# Mutating a nanobody against Moritella thioredoxin

The target is thioredoxin from Moritella: MNKDIFNVTDASFAQDVLESDVPVVVEFWAEWCEPCKLTGLNLVEAAGEYAGKIKVAKLDIGDNVSTQNKFDVRGVPTLMLFKKGKVEATSVGAMSKMKIFSFIDSAI

The starting nanobody, numbered sequentially along its chain: QVQLQESGGGLVQAGGSLRLSCAASGTIYSINGAGWYRQAPGKEREFVATIIGSGSTKYADSVKGRFTISRDNAKNTVYLQMNSLKPEDTAVYYCAVQDSSGRNLFYWGQGTQVTVSS

Predicted complex (target, then binder):
Amino acid sequence: MNKDIFNVTDASFAQDVLESDVPVVVEFWAEWCEPCKLTGLNLVEAAGEYAGKIKVAKLDIGDNVSTQNKFDVRGVPTLMLFKKGKVEATSVGAMSKMKIFSFIDSAI
Amino acid sequence: QVQLQESGGGLVQAGGSLRLSCAASGTIYSINGAGWYRQAPGKEREFVATIIGSGSTKYADSVKGRFTISRDNAKNTVYLQMNSLKPEDTAVYYCAVQDSSGRNLFYWGQGTQVTVSS
């Protein structure tokens, strides 16, 4: 029942991330990115831990090229925390649960 | 600094085969994860096939059993073998390659046209 992670696309990004009333953590990921799997699992835990405080979203850079270009994403996995429509923090590379929690805490 | 060159596209009859190549050059150590995507006119780019660093593969349902992705790190090249081609496979095919270095960087190719006639 805990489905707090949203898939976002080029078409939905503005509404679901930029216009969000709460901060949104977005994972930029790809099907060919092995460390993205573990980072994604750790994000599910973060979504639960920070329920009501943030939203967590995922964007597949393979078929959302416009958003990838707009935010200049050059590596995966990449986490960006959006706050009031702006990028508040960015982290590139696989992230453990504790690193994700620290990333969120430092930016909200 | 890293350049990807796709090749092997072209015109083929339905039922035919093509082999696409995606050769990486420049400051790349080796190919970690890689994938093939395609885009038909007026449509969004869509996933076709991927190979991850460990060698596991995944395919879009529309190509399973017909397409095979592979990787040759001696040549820094990714391949897509396309068998039993159909007109709906007509698209520009793009490769994506992640360098095996610790920087997590990835690169897109420029695309190669595949046209399948009936």

All structures and binding effects here are computed predictions that experiments would have to confirm.

## Trial 1: A96L

Ala96, at the base of the nanobody's CDR3, rests its methyl group against target Trp32. With leucine in its place, the modelled interface deteriorates sharply.

Leu96 still touches the tryptophan, and the backbone of binder Phe47 gains a hydrogen bond to target Asp63. However, binder Tyr37 stops packing against Trp32, and binder Thr50 and Gln98 lose their hydrogen bonds to the target backbone. The larger side chain probably crowds the tryptophan and shifts the surrounding fit.

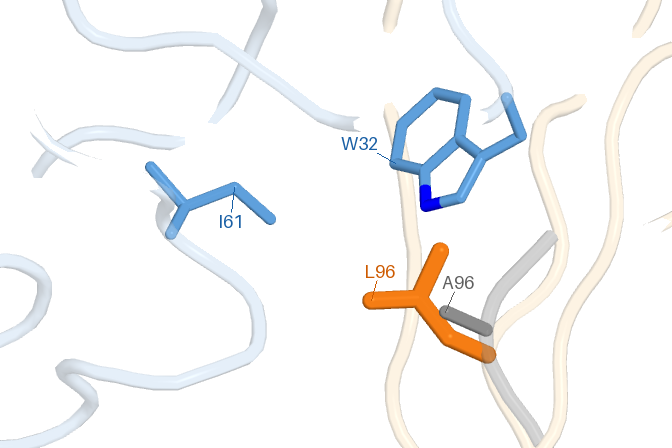
A96L beside target Trp32 and Ile61, with the old side chain in gray, the new one in orange and target residues in blue. Throughout, dashed lines are the polar contacts of just the one model drawn; only those that persist from model to model count as bonds in the text.

## Trial 2: I51P and G53Y

Both mutations fall in CDR2, where Ile51 only grazes target Trp32 and Gly53 lies just within reach of target Glu34. The pair is strongly disfavored by the calculation, which finds no reliable binding pose.

Proline could disrupt the strand leading into the loop, and tyrosine may be too bulky for the turn. Either could be responsible, and the starting design stays.

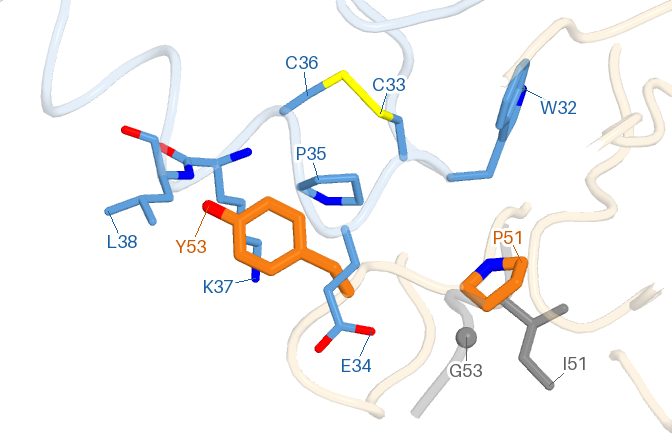
G53Y and I51P, with the variant laid onto the earlier pose near target residues Trp32 to Leu38.

## Trial 3: I52V and G53S

Binder Ile52 lies against target Trp32 and Glu34, while Gly53 hardly reaches the glutamate. Trimming the first to valine and giving the second a hydroxyl leaves the modelled interface about as good as before.

Val52 keeps the isoleucine's contacts, and binder Ser53 and Ser54 both form new hydrogen bonds to Glu34. Such bonds may earn little when water could satisfy the carboxylate just as well. Neither mutation is kept.

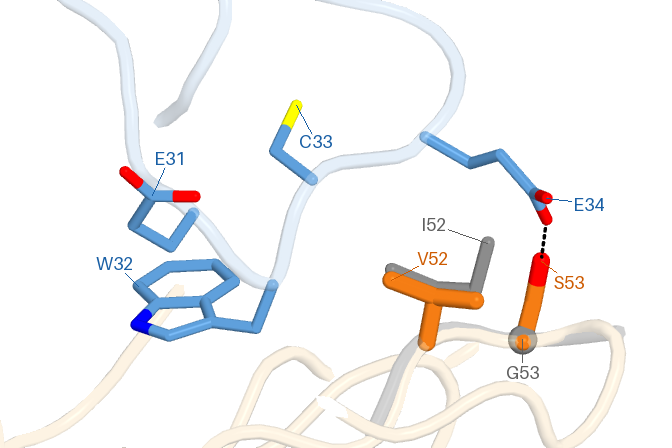
I52V and G53S beside target Glu31, Trp32, Cys33 and Glu34.

## Trial 4: I51T and F106L

I51T changes a residue with only marginal contact to target Trp32. F106L replaces a CDR3 ring nestled among target Trp32, Ile61, Gln68 and the stretch from Val73 to Val76, at a position whose backbone also bonds to that of target Arg74. The modelled interface deteriorates severely, with no dependable pose remaining.

Leucine may fill this pocket less well than a flat ring does, but threonine could also unsettle the nanobody's fold. Both are dropped.

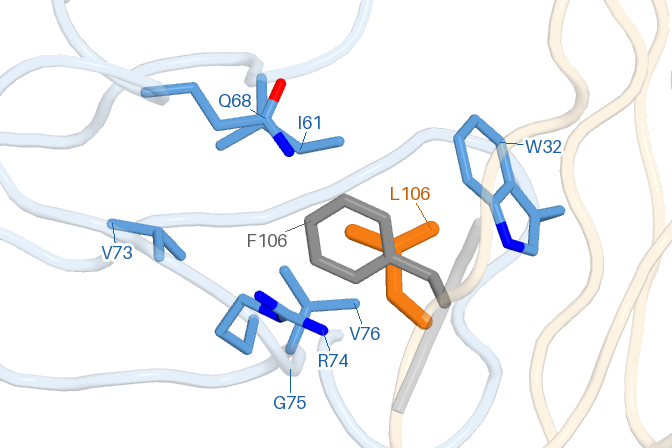
F106L among target Trp32, Ile61, Gln68 and Val73 to Val76.

## Trial 5: G33K

Gly33, in CDR1, makes only glancing contact with target Trp32. The calculation strongly disfavors lysine here and cannot place the variant on the target with any confidence.

This mutation acts alone, so the position clearly matters. Glycine probably contributes empty space beside the indole, which a long, charged side chain would invade. The starting design remains the best so far.

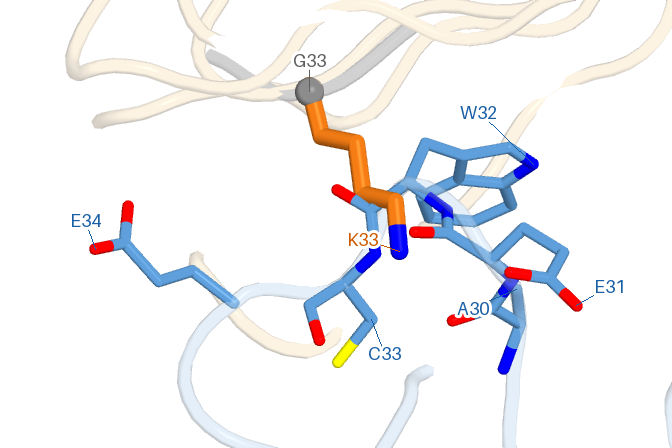
G33K, with the variant laid onto the earlier pose near target residues Ala30 to Glu34.

## Trial 6: G53S and N104Y

G53S again adds a hydroxyl at the fringe of target Glu34. N104Y changes a CDR3 residue whose contact is a backbone-to-backbone hydrogen bond with target Val76. The modelled interface improves, and this becomes the best design so far.

Ser53 bonds to Glu34, while Tyr104 preserves the backbone bond and lays its ring against target Pro35 and Gly93. Binder Glu44 also comes near the like-charged target Asp10. Proline and glycine offer a good surface for an aromatic face, and G53S brought no gain in trial 3, so tyrosine is the likelier contributor, although it is not tested alone.

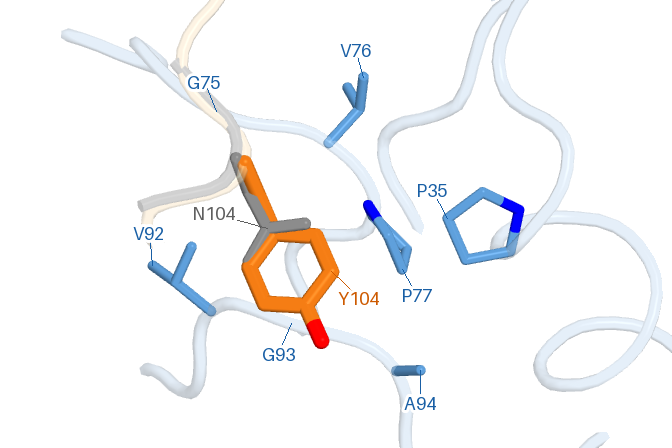
N104Y near target Pro35, Gly75 to Pro77 and Val92 to Ala94.

## Trial 7: Y104F and L105M

Y104F removes the hydroxyl from the ring covering target Pro35 and Gly93, and L105M replaces the leucine lying along target Arg74. Together they are disfavored by the calculation and are discarded.

Phe104 keeps the tyrosine's contacts and also reaches target Ala94, Met105 still meets Arg74, and the close approach of binder Glu44 to target Asp10 disappears. These contacts do not explain the setback, which could come from either mutation.

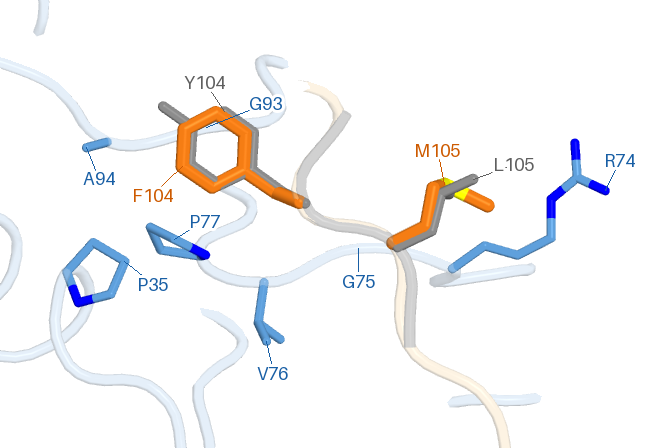
Y104F and L105M near target Pro35, Arg74 to Pro77, Gly93 and Ala94.

## Trial 8: I52V

Here binder Ile52, which touches target Trp32 and Glu34, is shortened on its own. The calculation shows no real preference, so the best design so far keeps isoleucine.

Valine reaches the same target residues, and binder Ser54 gains a hydrogen bond to Glu34. The extra carbon of isoleucine appears dispensable.

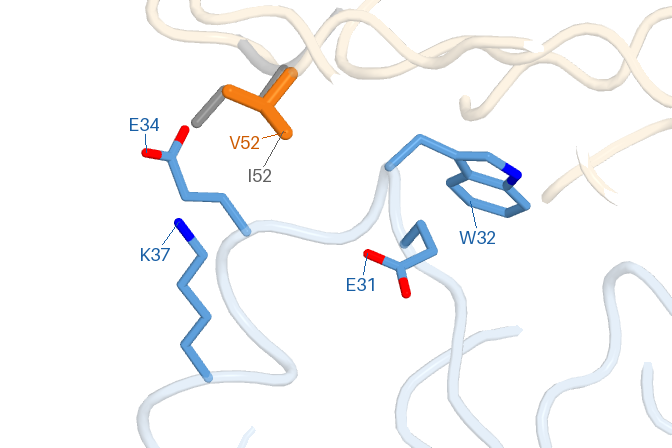
I52V beside target Glu31, Trp32, Glu34 and Lys37.

## Trial 9: T50V and S54F

Thr50, in CDR2, touches target Glu31 and Trp32 and hydrogen-bonds to the tryptophan's backbone. Ser54 just brushes target Glu34. With valine and phenylalanine respectively, the modelled interface deteriorates, and neither is retained.

Val50 maintains the packing without the hydrogen bond, Phe54 finds no stable partner, and binder Lys58 no longer lies against Glu31. A hydrophobic ring seems poorly suited to this acidic edge, but its effect cannot be separated from the valine's.

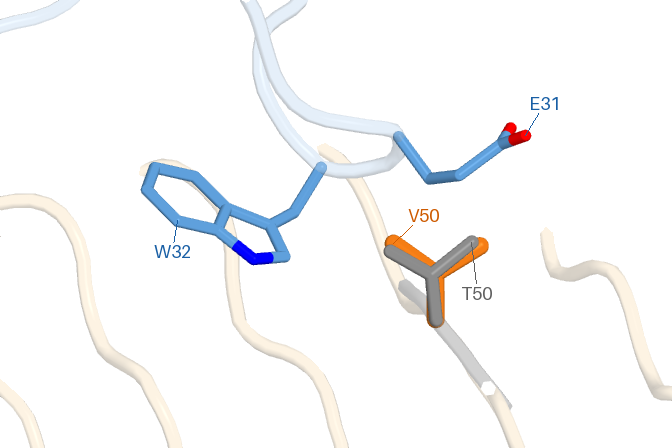
T50V beside target Glu31 and Trp32.

## Trial 10: I52V and S100G

The shortening of Ile52, beside target Trp32 and Glu34, is now paired with a mutation at Ser100, a CDR3 residue with no persistent target contact. This combination is favored by the calculation and becomes the best design so far.

Val52 keeps its contacts, binder Ser54 bonds to Glu34, and binder Glu44 is no longer close to target Asp10. Gly100 has no lasting contact either. Since I52V alone made no difference on the same background, the gain points to glycine, alone or with valine. It may let CDR3 bend more comfortably.

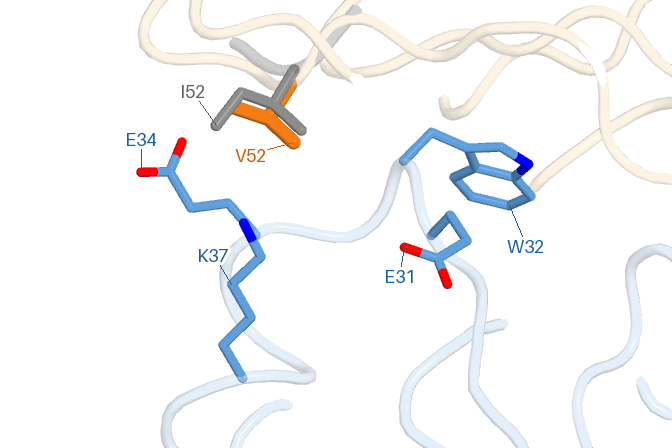
I52V with target Glu31, Trp32, Glu34 and Lys37.

## Trial 11: T50N and Y104S

T50N alters the threonine that touches target Glu31 and bonds to the backbone of Trp32. Y104S removes the ring that now spans target Pro35, Gly93 and Ala94. The modelled interface deteriorates, so both are rejected.

Asn50 bonds to the backbone of Glu31 instead, and binder Ser53 loses its backbone bond to target Glu34. Ser104 retains only the backbone link to target Val76. Losing the aromatic packing is a plausible cause, though asparagine may share the cost.

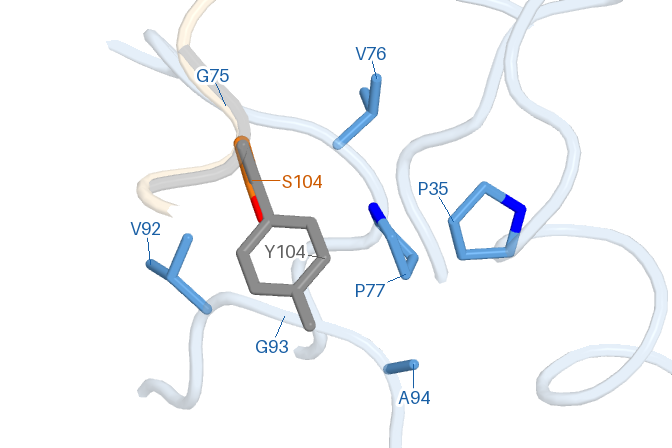
Y104S near target Pro35, Gly75 to Pro77 and Val92 to Ala94.

## Trial 12: G33S and K58T

G33S adds a small side chain at the edge of target Trp32, while K58T replaces the CDR2 lysine that lies along target Glu31 and forms a salt bridge with it. The calculation heavily disfavors this variant, and it is set aside.

Ser33 touches Trp32 and bonds to its backbone, but Thr58 holds no steady contact. Binder Thr50 also leaves Glu31, and binder Ser54 loses its bonds to target Glu34. Both the missing charge pair and crowding at position 33 could contribute.

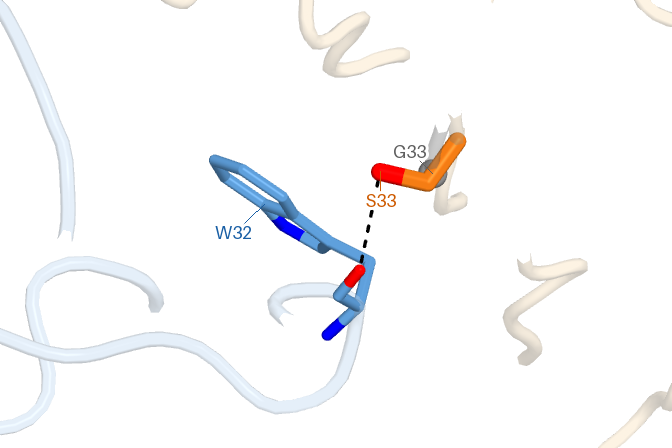
G33S beside target Trp32.

## Trial 13: T50A

Alanine removes the hydroxyl through which binder Thr50 bonds to the backbone of target Trp32, and reduces the bulk facing that residue and Glu31. The modelled interface improves, giving a new best design so far.

Ala50 still touches both residues, and no new contact appears. The hydrogen bond is evidently expendable, and a smaller side chain may let the tryptophan settle better. That would fit the poorer variants carrying valine or asparagine here, although each had a second mutation.

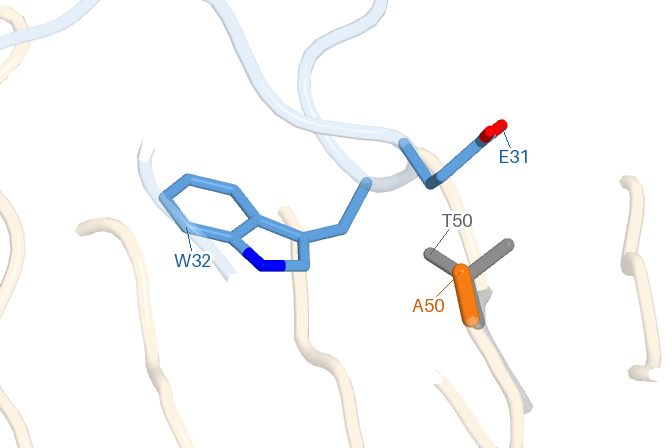
T50A beside target Glu31 and Trp32.

## Trial 14: G33A and F106L

G33A places a methyl group where glycine skims target Trp32, and F106L takes the ring out of the pocket between target Trp32, Ile61 and Val73 to Val76. The pair is strongly disfavored by the calculation, which yields no trustworthy pose.

Both mutations border the same tryptophan, so one may crowd it while the other leaves a gap. Their effects cannot be separated, and neither is carried forward.

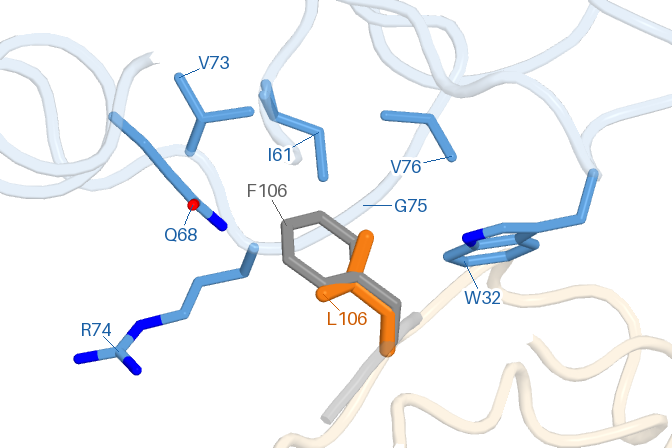
F106L with target Trp32, Ile61, Gln68 and Val73 to Val76.

## Trial 15: I51D and F106Q

I51D introduces a charge at a residue that scarcely meets target Trp32, and F106Q puts a polar amide in the phenylalanine's pocket. The modelled interface deteriorates greatly, and the best design so far stands.

Gln106 hydrogen-bonds to the target backbone from Val73 to Val76, but binder Trp108 loses its bond to target Gln68, and Asp51 has no steady target contact. Polar bonds may be a poor substitute for a buried ring. Aspartate could also destabilize the nanobody if position 51 faces inward, as it usually does.

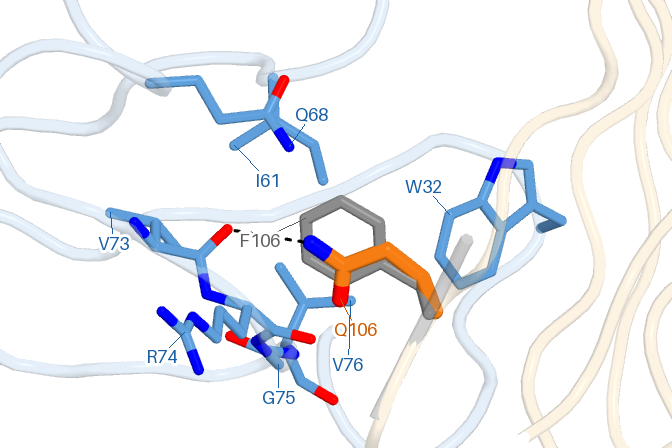
F106Q among target Trp32, Ile61, Gln68 and Val73 to Val76.

## Trial 16: A96L

Binder Ala96, still against target Trp32, is again enlarged to leucine, now with the smaller Ala50 also facing the tryptophan. The mutation is disfavored by the calculation and is not kept, though the penalty is milder than in trial 1.

Leu96 touches Trp32 and binder Phe47 again bonds to target Asp63, but binder Tyr104 loses contact with target Pro35. As before, extra bulk seems to displace contacts elsewhere.

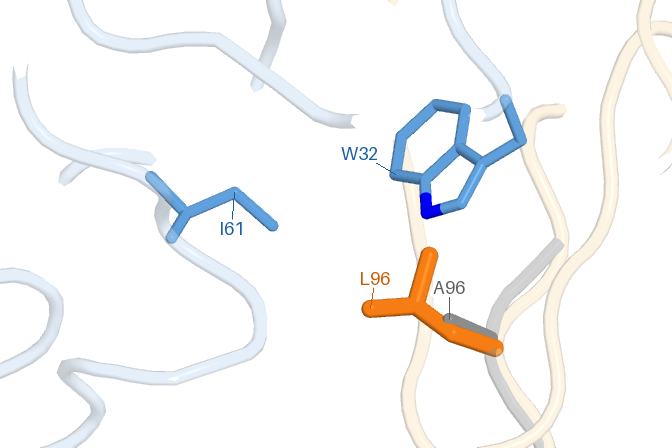
A96L with target Trp32 and Ile61.

## What this target wants from a binder

The best design overall comes from trial 13 and carries T50A, I52V, G53S, S100G and N104Y. The calculation favors it by a wide margin over the start, and its predicted interface is confident.

Its sequence: QVQLQESGGGLVQAGGSLRLSCAASGTIYSINGAGWYRQAPGKEREFVAAIVSSGSTKYADSVKGRFTISRDNAKNTVYLQMNSLKPEDTAVYYCAVQDGSGRYLFYWGQGTQVTVSS

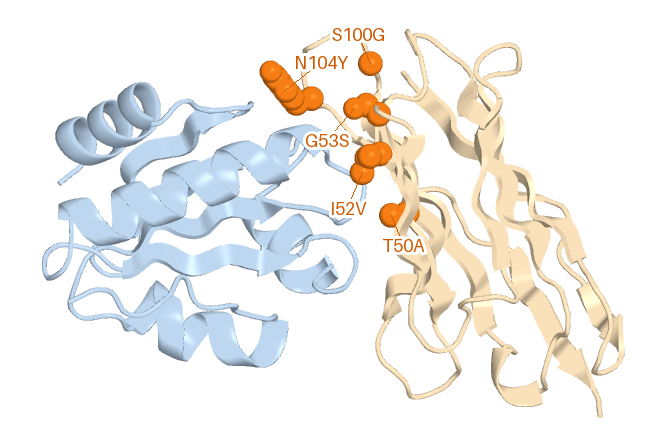
The final complex, with the target in pale blue, the binder in pale orange and the side chains that differ from the start as orange spheres.

The predictions favor a close but uncrowded seat for target Trp32. Binder Tyr37, Gln98 and Phe106 surround it, along with the small Ala50 and Ala96, while Gly33 appears to leave necessary room. Either valine or isoleucine serves at position 52.

They also favor aromatic residues in CDR3: Phe106 in the pocket by target Ile61 and Val73 to Val76, and Tyr104 over target Pro35 and Gly93, each anchored by backbone hydrogen bonding. Glycine at position 100 appears to help indirectly. On the acidic side, the preferred design pairs binder Lys58 with target Glu31 and offers serines to target Glu34. Framework Arg45, Phe47 and Trp108 complete the interface but were never varied.

The clearest changes to avoid are leucine at 96 and lysine at 33. Every variant that replaces Ile51, Lys58 or Phe106 is also strongly disfavored, though always alongside another mutation. Overall, the predictions appear to reward a good fit of shapes more than added hydrogen bonds.